Q: Which surface of the target does the binder cover? The target is a DUF6965 domain-containing protein from Bacteroidota, possibly just one domain of it, and the binder is a nanobody.

Target: MQKQVPQNPEVISEVARLKEFFETTPILIKEWREGCMVVKDIPKFIQLELNAAATFNPQHPFNPPLKRLLLLEQAVRNQITAPKQSIA

Starting nanobody: QVQLQESGGGLVQAGGSLRLSCAASGTTLTPAAMGWYRQAPGKEREFVATIGRSGYTVYADSVKGRFTISRDNAKNTVYLQMNSLKPEDTAVYYCAVKLGAFSSDFYWGQGTQVTVSS

Structure prediction before any mutation:
């Protein structure tokens, strides 16, 4: 009998932190490109990836949804330190 | 609809302090995020700080350690304590509020002038 393995506490903590960050921080970019990936609905992407990261196979060597969220966090942090547009 | 009332701006000497306040009215909801942006003459509006419903904070690197954001959820009010002010902090400071956790819409205040003289 193989029960579902609980997710790593470090992943759960990081997912919770990322949820707080994305809920609290303004996201000014409309489209996000990272390598070959293009994201056109960033709020929906965040919601889906948060759930995917939380439920991802905890026995896998790394967590691709979590990695994508961390990359987006960096892009958002870069954007809030160097805004590109004037106030209209 | 949601209305934002900013206060606390003014003229201050370098090294001094100011405390900004912004009250949100016209809603019974506790906003998901409240925060501050600023715009200096001839420059783009820049992010200063935000605070989430639970107290999670994000600061721009340029103000970290000098500014403290806080909120009073009972009053739907956000505060910005600005210490060790520099002439570079001179700007119009705008309150911003996001009602929903993943809303793309922000409500903006009219702005309050902060002028830091050397």
């Amino acid at each position: 009998m193989q029960k579902q393995v609980p997710q790593n506490p470090e992943v759960i903590s990081e997912v919770a932190r990322l949820k707080e960050f994305f809920e609290t921080t303004p996201i000014l970019i409309k489209e996000w490109r990272e390598g070959c990936m293009v994201v056109k609905d960033i709020p929906k992407f965040i919601q889906l990836e948060l759930n995917a990261a939380a439920t991802f196979n905890p026995q896998h060597p790394f967590n691709p949804p979590l990695k994508r969220l961390l990359l987006l966090e960096q892009a958002v942090r870069n954007q809030i330190t160097a805004p590109k547009q004037s106030i209209a | 609809q949601v209305q934002l009332q900013e206060s606390g701006g003014g003229l201050v000497q370098a090294g001094g302090s100011l405390r900004l306040s912004c009250a949100a009215s016209g809603t019974t909801l506790t906003p998901a995020a409240m925060g501050w942006y600023r715009q200096a003459p001839g420059k783009e509006r820049e992010f200063v700080a935000t605070i989430g419903r639970s107290g999670y904070t994000v600061y721009a690197d340029s103000v970290k350690g000098r500014f403290t954001i806080s909120r009073d959820n009972a009053k739907n009010t956000v505060y910005l304590q600005m210490n060790s002010l520099k002439p570079e902090d001179t700007a119009v400071y705008y309150c911003a509020v996001k009602l929903g956790a993943f809303s793309s819409d922000f409500y903006w205040g009219q702005g309050t002038q902060v002028t830091v003289s050397s």

A: It covers the target's helical stretch from Glu20 to Thr24, the following loop at Pro26, a neighboring helix at Ile46 and Gln47, and the region from Ile80 onward. Numbering is sequential along each chain, with no antibody scheme. Every structure and effect on binding here comes from computation, not experiment. Each step mutates the parent, the best nanobody so far.

Q: Tyr56, in CDR2, lies against the target's Glu20, Phe21 and Thr24. Is Tyr56 to Met predicted to strengthen or weaken binding?

A: To weaken it greatly, with no reliable binding pose. A flexible methionine probably cannot replace the broad, flat ring resting on this helix.

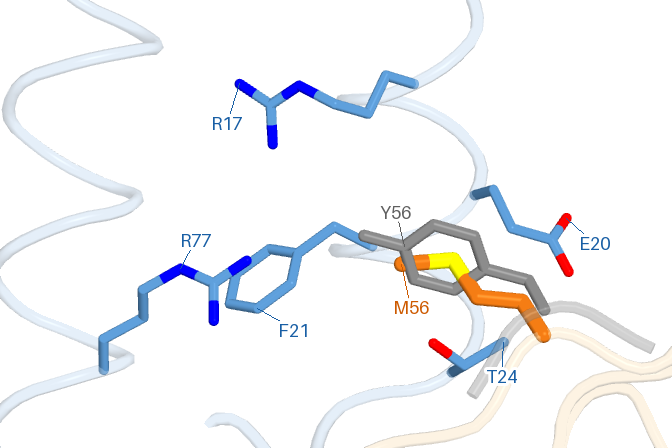
Tyr56 to Met near the target's Glu20, Phe21 and Thr24, with the old side chain gray, the new one orange and target residues blue. Throughout, dashed lines are the polar contacts of just the one model drawn; the description keeps to bonds found in a majority of the models.

Q: Gly52, also in CDR2, just grazes the target's Thr24. Where does Gly52 to His land relative to the parent?

A: Far below it in predicted binding, and its placement is uncertain. Glycine has no side chain, so it may let CDR2 approach the helix more closely than histidine can.

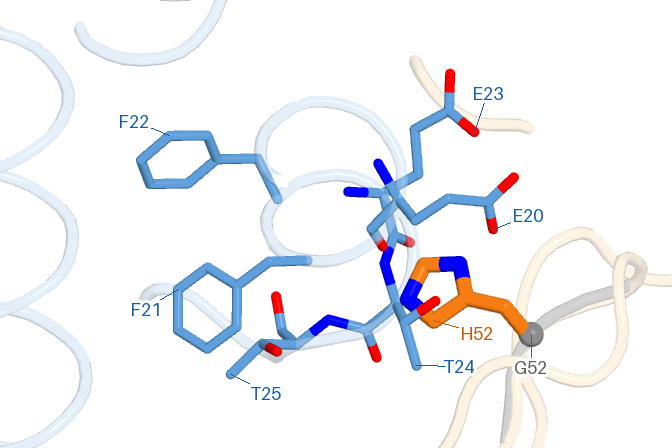
Gly52 to His, laid onto the parent's pose, near the target's Glu20, Phe21 and Thr24.

Q: Ala33 in CDR1 rests on the target's Thr24, which the binder's Ile51 and Gly52 only brush. Do Ala33 to Asn, Ile51 to His and Gly52 to Gln together disrupt association?

A: Yes, severely, in the prediction, and no dependable pose emerges. Crowding around the target's Thr24 is plausible, but no single mutation can be blamed.

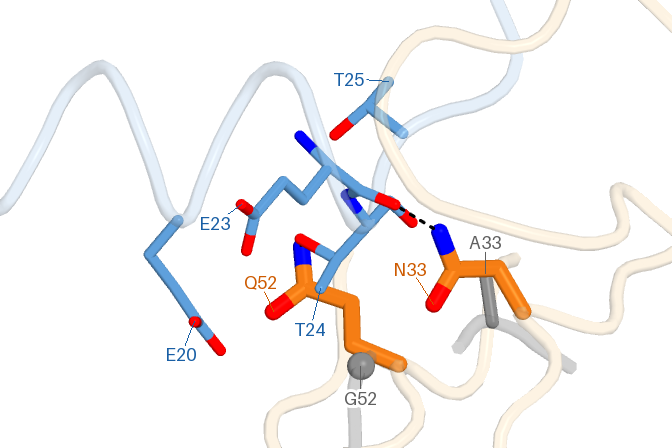
Ala33 to Asn and Gly52 to Gln near the target's Glu23 and Thr24.

Q: Next come Val58 to Phe, Ala101 to Phe and Phe106 to Thr. The old residues touch the target's Phe21, Glu23 and Pro26, respectively. Would I regret ordering this variant?

A: Probably; predicted binding gets much worse, with no trustworthy pose. The step adds rings where small side chains sit and removes a ring elsewhere, and these effects cannot be separated.

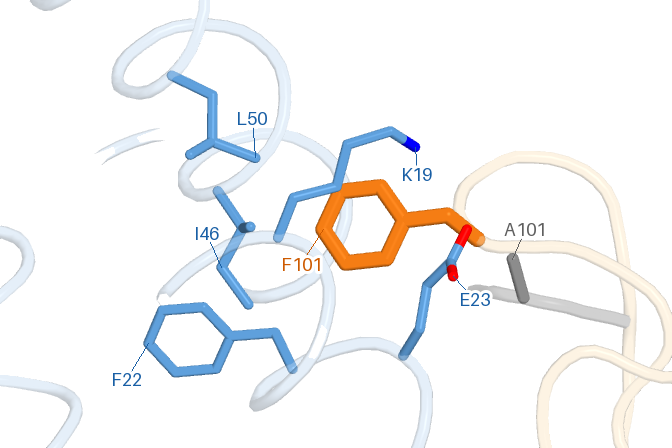
Ala101 to Phe near the target's Lys19, Phe22 and Glu23.

Q: Back to Tyr56, lying over the target's Glu20, Phe21 and Thr24. Does Tyr56 to Arg strengthen or weaken predicted binding?

A: It weakens it sharply, leaving the pose unresolved. Arginine could in principle pair with the target's Glu20, but this result and the methionine one suggest that the ring's packing matters more.

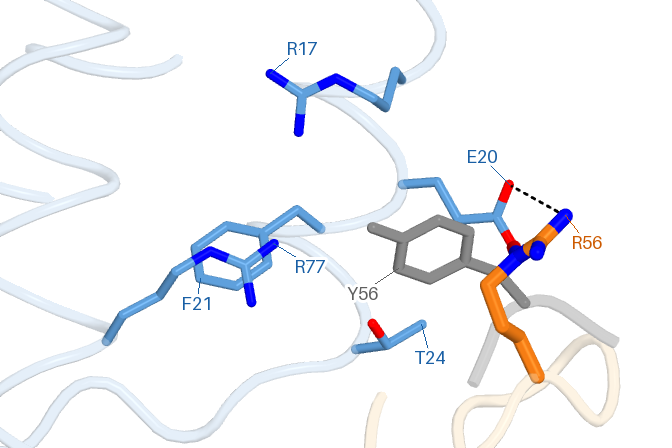
Tyr56 to Arg near the target's Arg17, Glu20 and Phe21.

Q: Where does Gly52 to Leu land, given the glycine's faint contact with the target's Thr24?

A: Far below the parent in predicted binding, without a convincing pose. Nonpolar leucine fares like polar histidine, which points to a lack of room or a backbone shape that needs glycine.

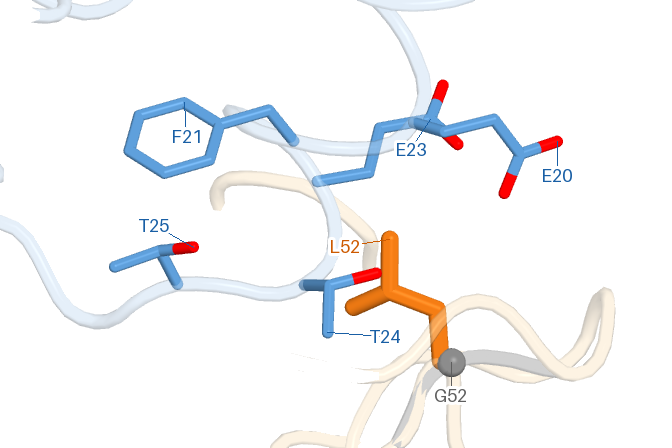
Gly52 to Leu, laid onto the parent's pose, near the target's Phe21 and Thr24.

Q: Phe102, in CDR3, presses against the target's Ile46 and Gln47. Does Phe102 to His disrupt association?

A: Yes, predicted association suffers, and the pose is doubtful. Histidine keeps a ring, but a smaller, more polar one, probably ill suited to the greasy surface of the target's Ile46.

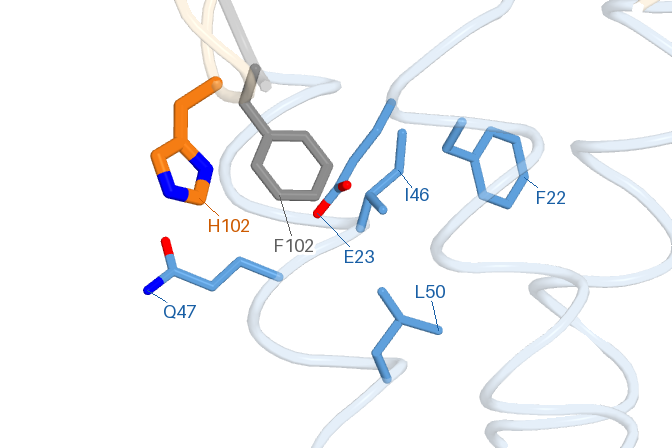
Phe102 to His near the target's Phe22, Ile46 and Gln47.

Q: Ser54, in CDR2, hydrogen-bonds to the target's Glu20. Would I regret ordering Ser54 to Asn?

A: Probably; predicted binding gets worse, with no settled pose. Asparagine can donate a hydrogen bond too, but its longer side chain may miss the geometry that serine's hydroxyl achieves.

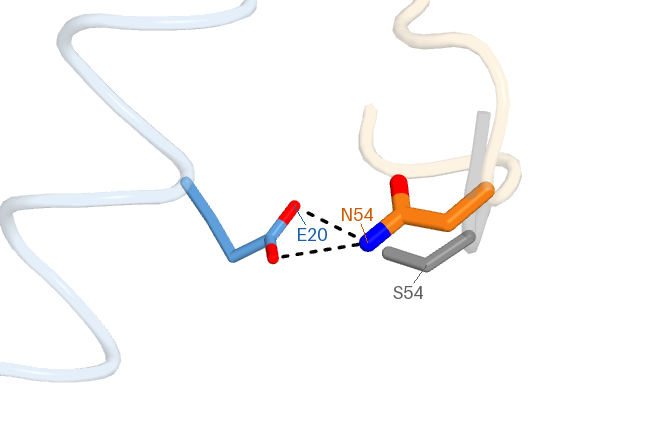
Ser54 to Asn beside the target's Glu20.

Q: Val58 sits against the target's Phe21. Is Val58 to Leu expected to strengthen or weaken binding?

A: To weaken it, and the binder cannot be placed reliably. Both residues are hydrophobic, so shape is the likely issue, with the compact valine fitting better than a longer side chain.

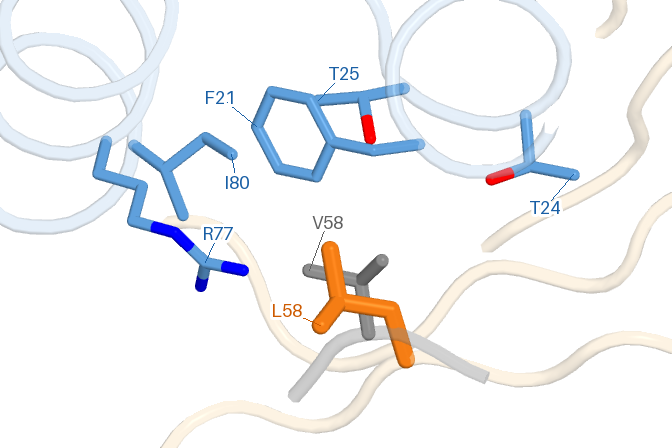
Val58 to Leu near the target's Phe21, Thr24 and Ile80.

Q: Now Thr50 to Phe, Ala101 to Asp and Ser104 to Ile. The binder's Thr50 hydrogen-bonds to the backbone of the target's Thr24 and touches Thr24 and Pro26. Ala101 meets the target's Glu23, and Ser104 has no steady partner. Where does this variant land?

A: Above the parent in predicted binding, so it becomes the new parent. Phe50 gives up the hydrogen bond but still covers the target's Thr24 and Pro26. Ile104 reaches the target's Ile27, while Asp101 puts a negative charge near the target's like-charged Glu23. Elsewhere, Phe102 gains the target's Pro43, and the binder's Glu44 loses a hydrogen bond to the backbone of the target's Gln85. Added hydrophobic contact may outweigh the polar costs, though no one mutation can take the credit.

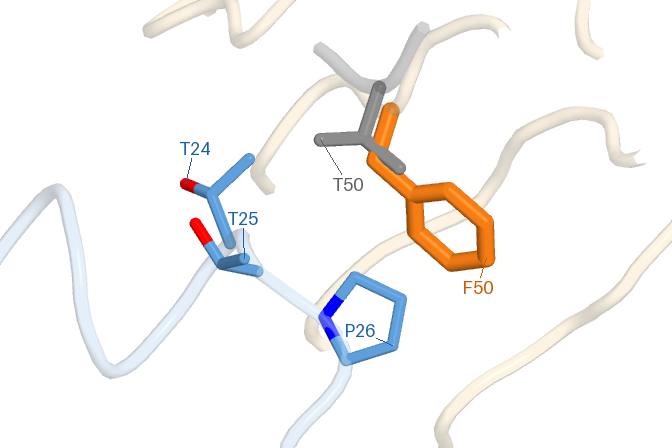
Thr50 to Phe near the target's Thr24, Thr25 and Pro26.

Q: In this parent, Phe106 in CDR3 lies on the target's Pro26 and Leu28. Does Phe106 to Leu disrupt association?

A: No, predicted association is strongly promoted, and this variant becomes the parent. Leu106 keeps the same partners, while Ile104 gains the target's Ile42 and the binder's Glu44 comes to rest against the target's Lys84. A smaller side chain that stays hydrophobic may let CDR3 settle closer to the target.

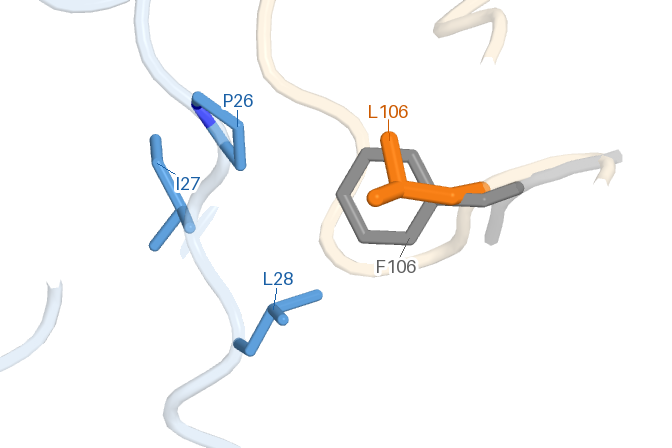
Phe106 to Leu near the target's Pro26, Ile27 and Leu28.

Q: Consider Gly52 to Gln, Tyr56 to Trp and Asp101 to Lys. Gly52 skims the target's Thr24, Tyr56 covers its Glu20, Phe21 and Thr24, and Asp101 is near its Glu23. Would I regret ordering this?

A: Probably; predicted binding falls steeply, with no credible pose. Lysine would remove the charge repulsion, but any benefit could be hidden by changes at binder positions 52 and 56, both already sensitive to single mutations.

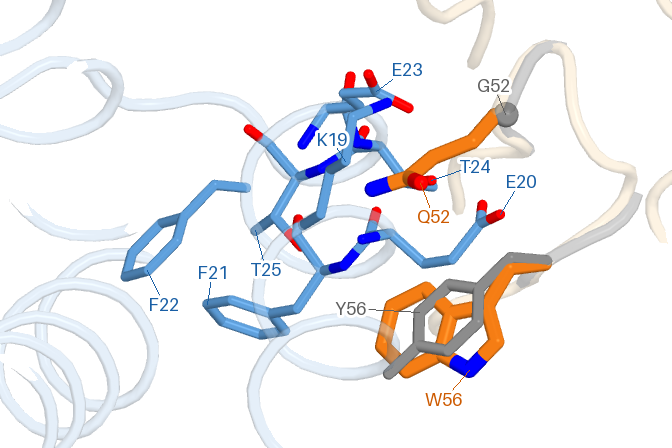
Tyr56 to Trp and Gly52 to Gln, laid onto the parent's pose, near the target's Glu20, Phe21 and Thr24.

Q: Ala32 brushes the target's Glu23, Ala33 rests on its Thr24, and Ile104 now contacts its Ile27, Lys30, Ile42 and Pro43. Do Ala32 to Thr, Ala33 to Leu and Ile104 to Tyr strengthen or weaken predicted binding?

A: They weaken it greatly, and the pose is unreliable. Every side chain grows, so overcrowding is a reasonable guess, though its location is unknown.

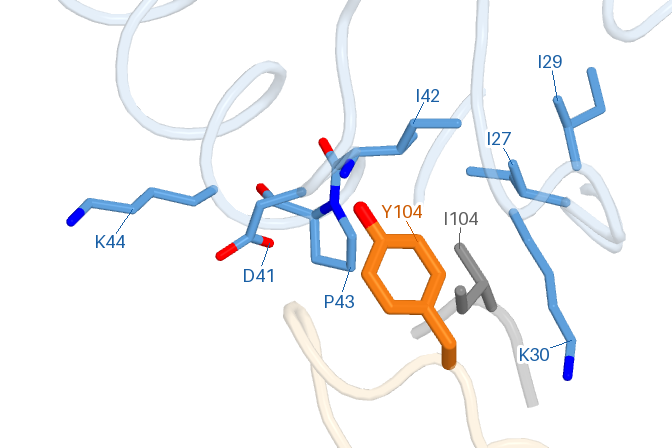
Ile104 to Tyr, laid onto the parent's pose, near the target's Ile27, Lys30, Ile42 and Pro43.

Q: Asp101 neighbors the target's Glu23, and Leu106 touches its Pro26 and Leu28. Phe102 now nestles among the target's Phe22, Glu23, Pro43, Ile46, Gln47 and Leu50. Where do Asp101 to Tyr, Phe102 to Leu and Leu106 to Ile together land?

A: Far below the parent in predicted binding, with no firm placement. Reshaping so much of CDR3 may spoil its fit, but this step cannot show which mutation is responsible.

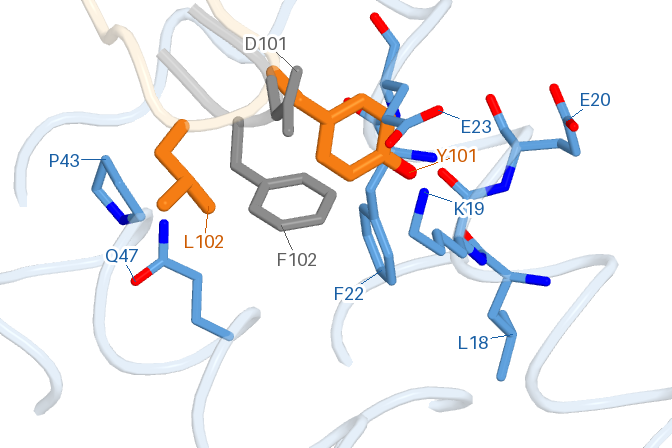
Phe102 to Leu and Asp101 to Tyr, laid onto the parent's pose, near the target's Phe22, Glu23 and Gln47.

Q: Take Ala32 to Glu, Val58 to Ile and Phe102 to Ile. Ala32 grazes the target's Glu23, Val58 now only brushes its Thr24, Thr25 and Ile80, and Phe102 occupies that site between the helices. Is association disrupted?

A: Yes, badly, according to the prediction, and the pose is uncertain. Another acid near the target's Glu23 and the loss of the binder's Phe102 ring are both plausible causes.

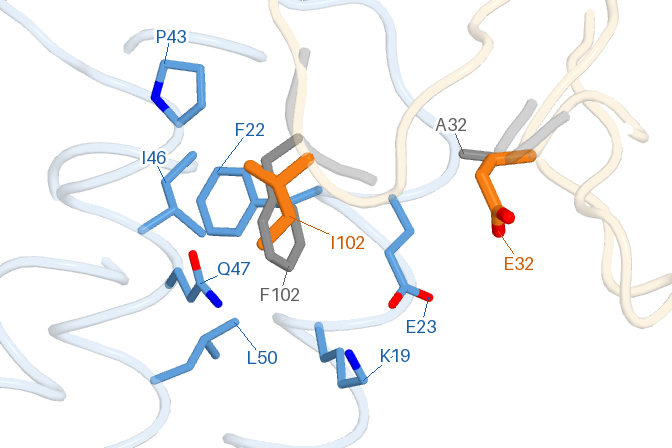
Phe102 to Ile and Ala32 to Glu near the target's Phe22, Glu23 and Ile46.

Q: Would I regret ordering Phe102 to Leu alone, given the ring's reach from the target's Phe22 across to its Ile46 and Leu50?

A: Probably; predicted binding gets worse. Leu102 keeps most of the ring's partners but misses the target's Leu50. Asp101 now presses on the target's Glu23, Ile104 loses the target's Ile27 and Ile42, and Leu106 loses its Leu28. The full hydrophobic ring seems to anchor the rest of CDR3, which would also fit the histidine result.

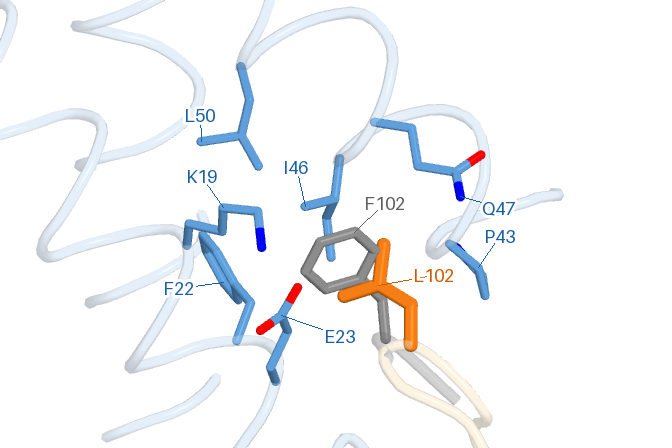
Phe102 to Leu near the target's Phe22, Ile46 and Leu50.

Q: Ala33 touches the target's Thr24, Tyr56 its Glu20, Phe21 and Thr24, and Ile104 its Ile27, Lys30, Ile42 and Pro43. Do Ala33 to Ser, Tyr56 to Arg and Ile104 to Gly strengthen or weaken predicted binding?

A: They weaken it drastically, with no dependable pose. Tyr56 to Arg alone is already costly in the starting design, and glycine leaves no side chain for Ile104's partners, so the serine's effect is unknown.

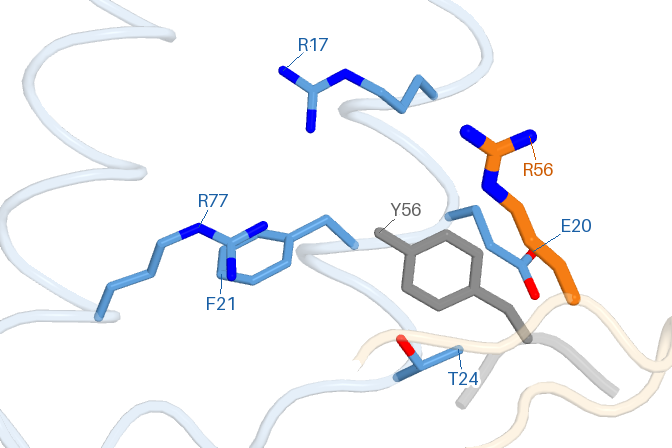
Tyr56 to Arg near the target's Arg17, Glu20, Phe21 and Thr24.

Q: The binder's Phe50 covers the target's Thr24 and Pro26. Where does Phe50 to Trp land?

A: Far below the parent in predicted binding, and its pose is unresolved. Threonine and phenylalanine are both accommodated here, so tryptophan's double ring probably exceeds the available space.

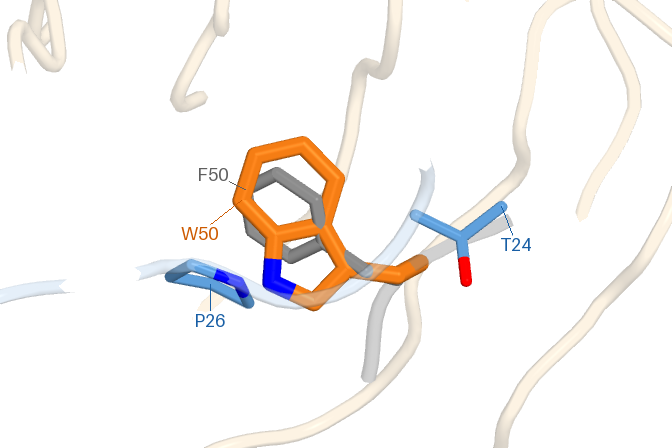
Phe50 to Trp near the target's Thr24 and Pro26.

Q: Which design is best overall?

A: The one carrying Thr50 to Phe, Ala101 to Asp, Ser104 to Ile and Phe106 to Leu. Its predicted binding is far better than the starting design's, and its interface is modelled with confidence.

Final nanobody: QVQLQESGGGLVQAGGSLRLSCAASGTTLTPAAMGWYRQAPGKEREFVAFIGRSGYTVYADSVKGRFTISRDNAKNTVYLQMNSLKPEDTAVYYCAVKLGDFSIDLYWGQGTQVTVSS

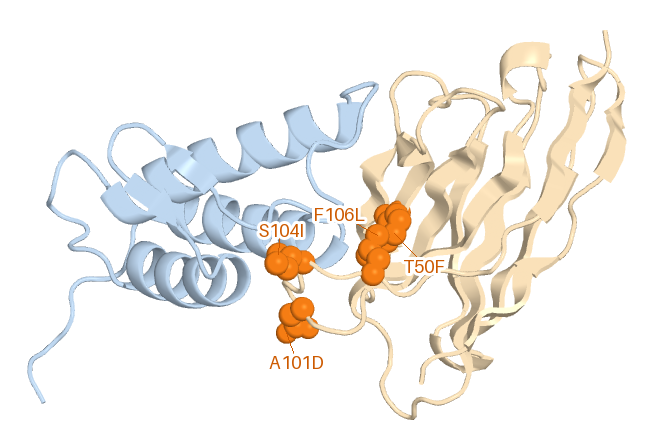
The whole final complex, with the target pale blue, the binder pale orange and the side chains that differ from the start as orange spheres.

Q: What does this target want from a binder?

A: The predictions favor closely fitted hydrophobic side chains. In CDR3, that means phenylalanine at 102, between the target's Phe22 and Ile46, and leucine over phenylalanine at 106, against the target's Pro26 and Leu28. Ile104 and Phe50 add nonpolar contact, though their gain is seen only together with Asp101, whose charge near the target's Glu23 is of uncertain value.

In CDR2, the predictions favor Tyr56 on the target's helix, Ser54 bonding to its Glu20, glycine at 52 and a compact valine at 58. Throughout, the framework's Tyr37 and Phe47 rest on the target's Pro26, and the binder's Lys98 hydrogen-bonds to the target's backbone around Glu23, though none of these is tested by mutation.

The things to avoid are extra bulk near the target's Thr24, especially a side chain at binder position 52 or tryptophan at 50, and trading the rings at 56 and 102 for flexible, smaller or more polar side chains.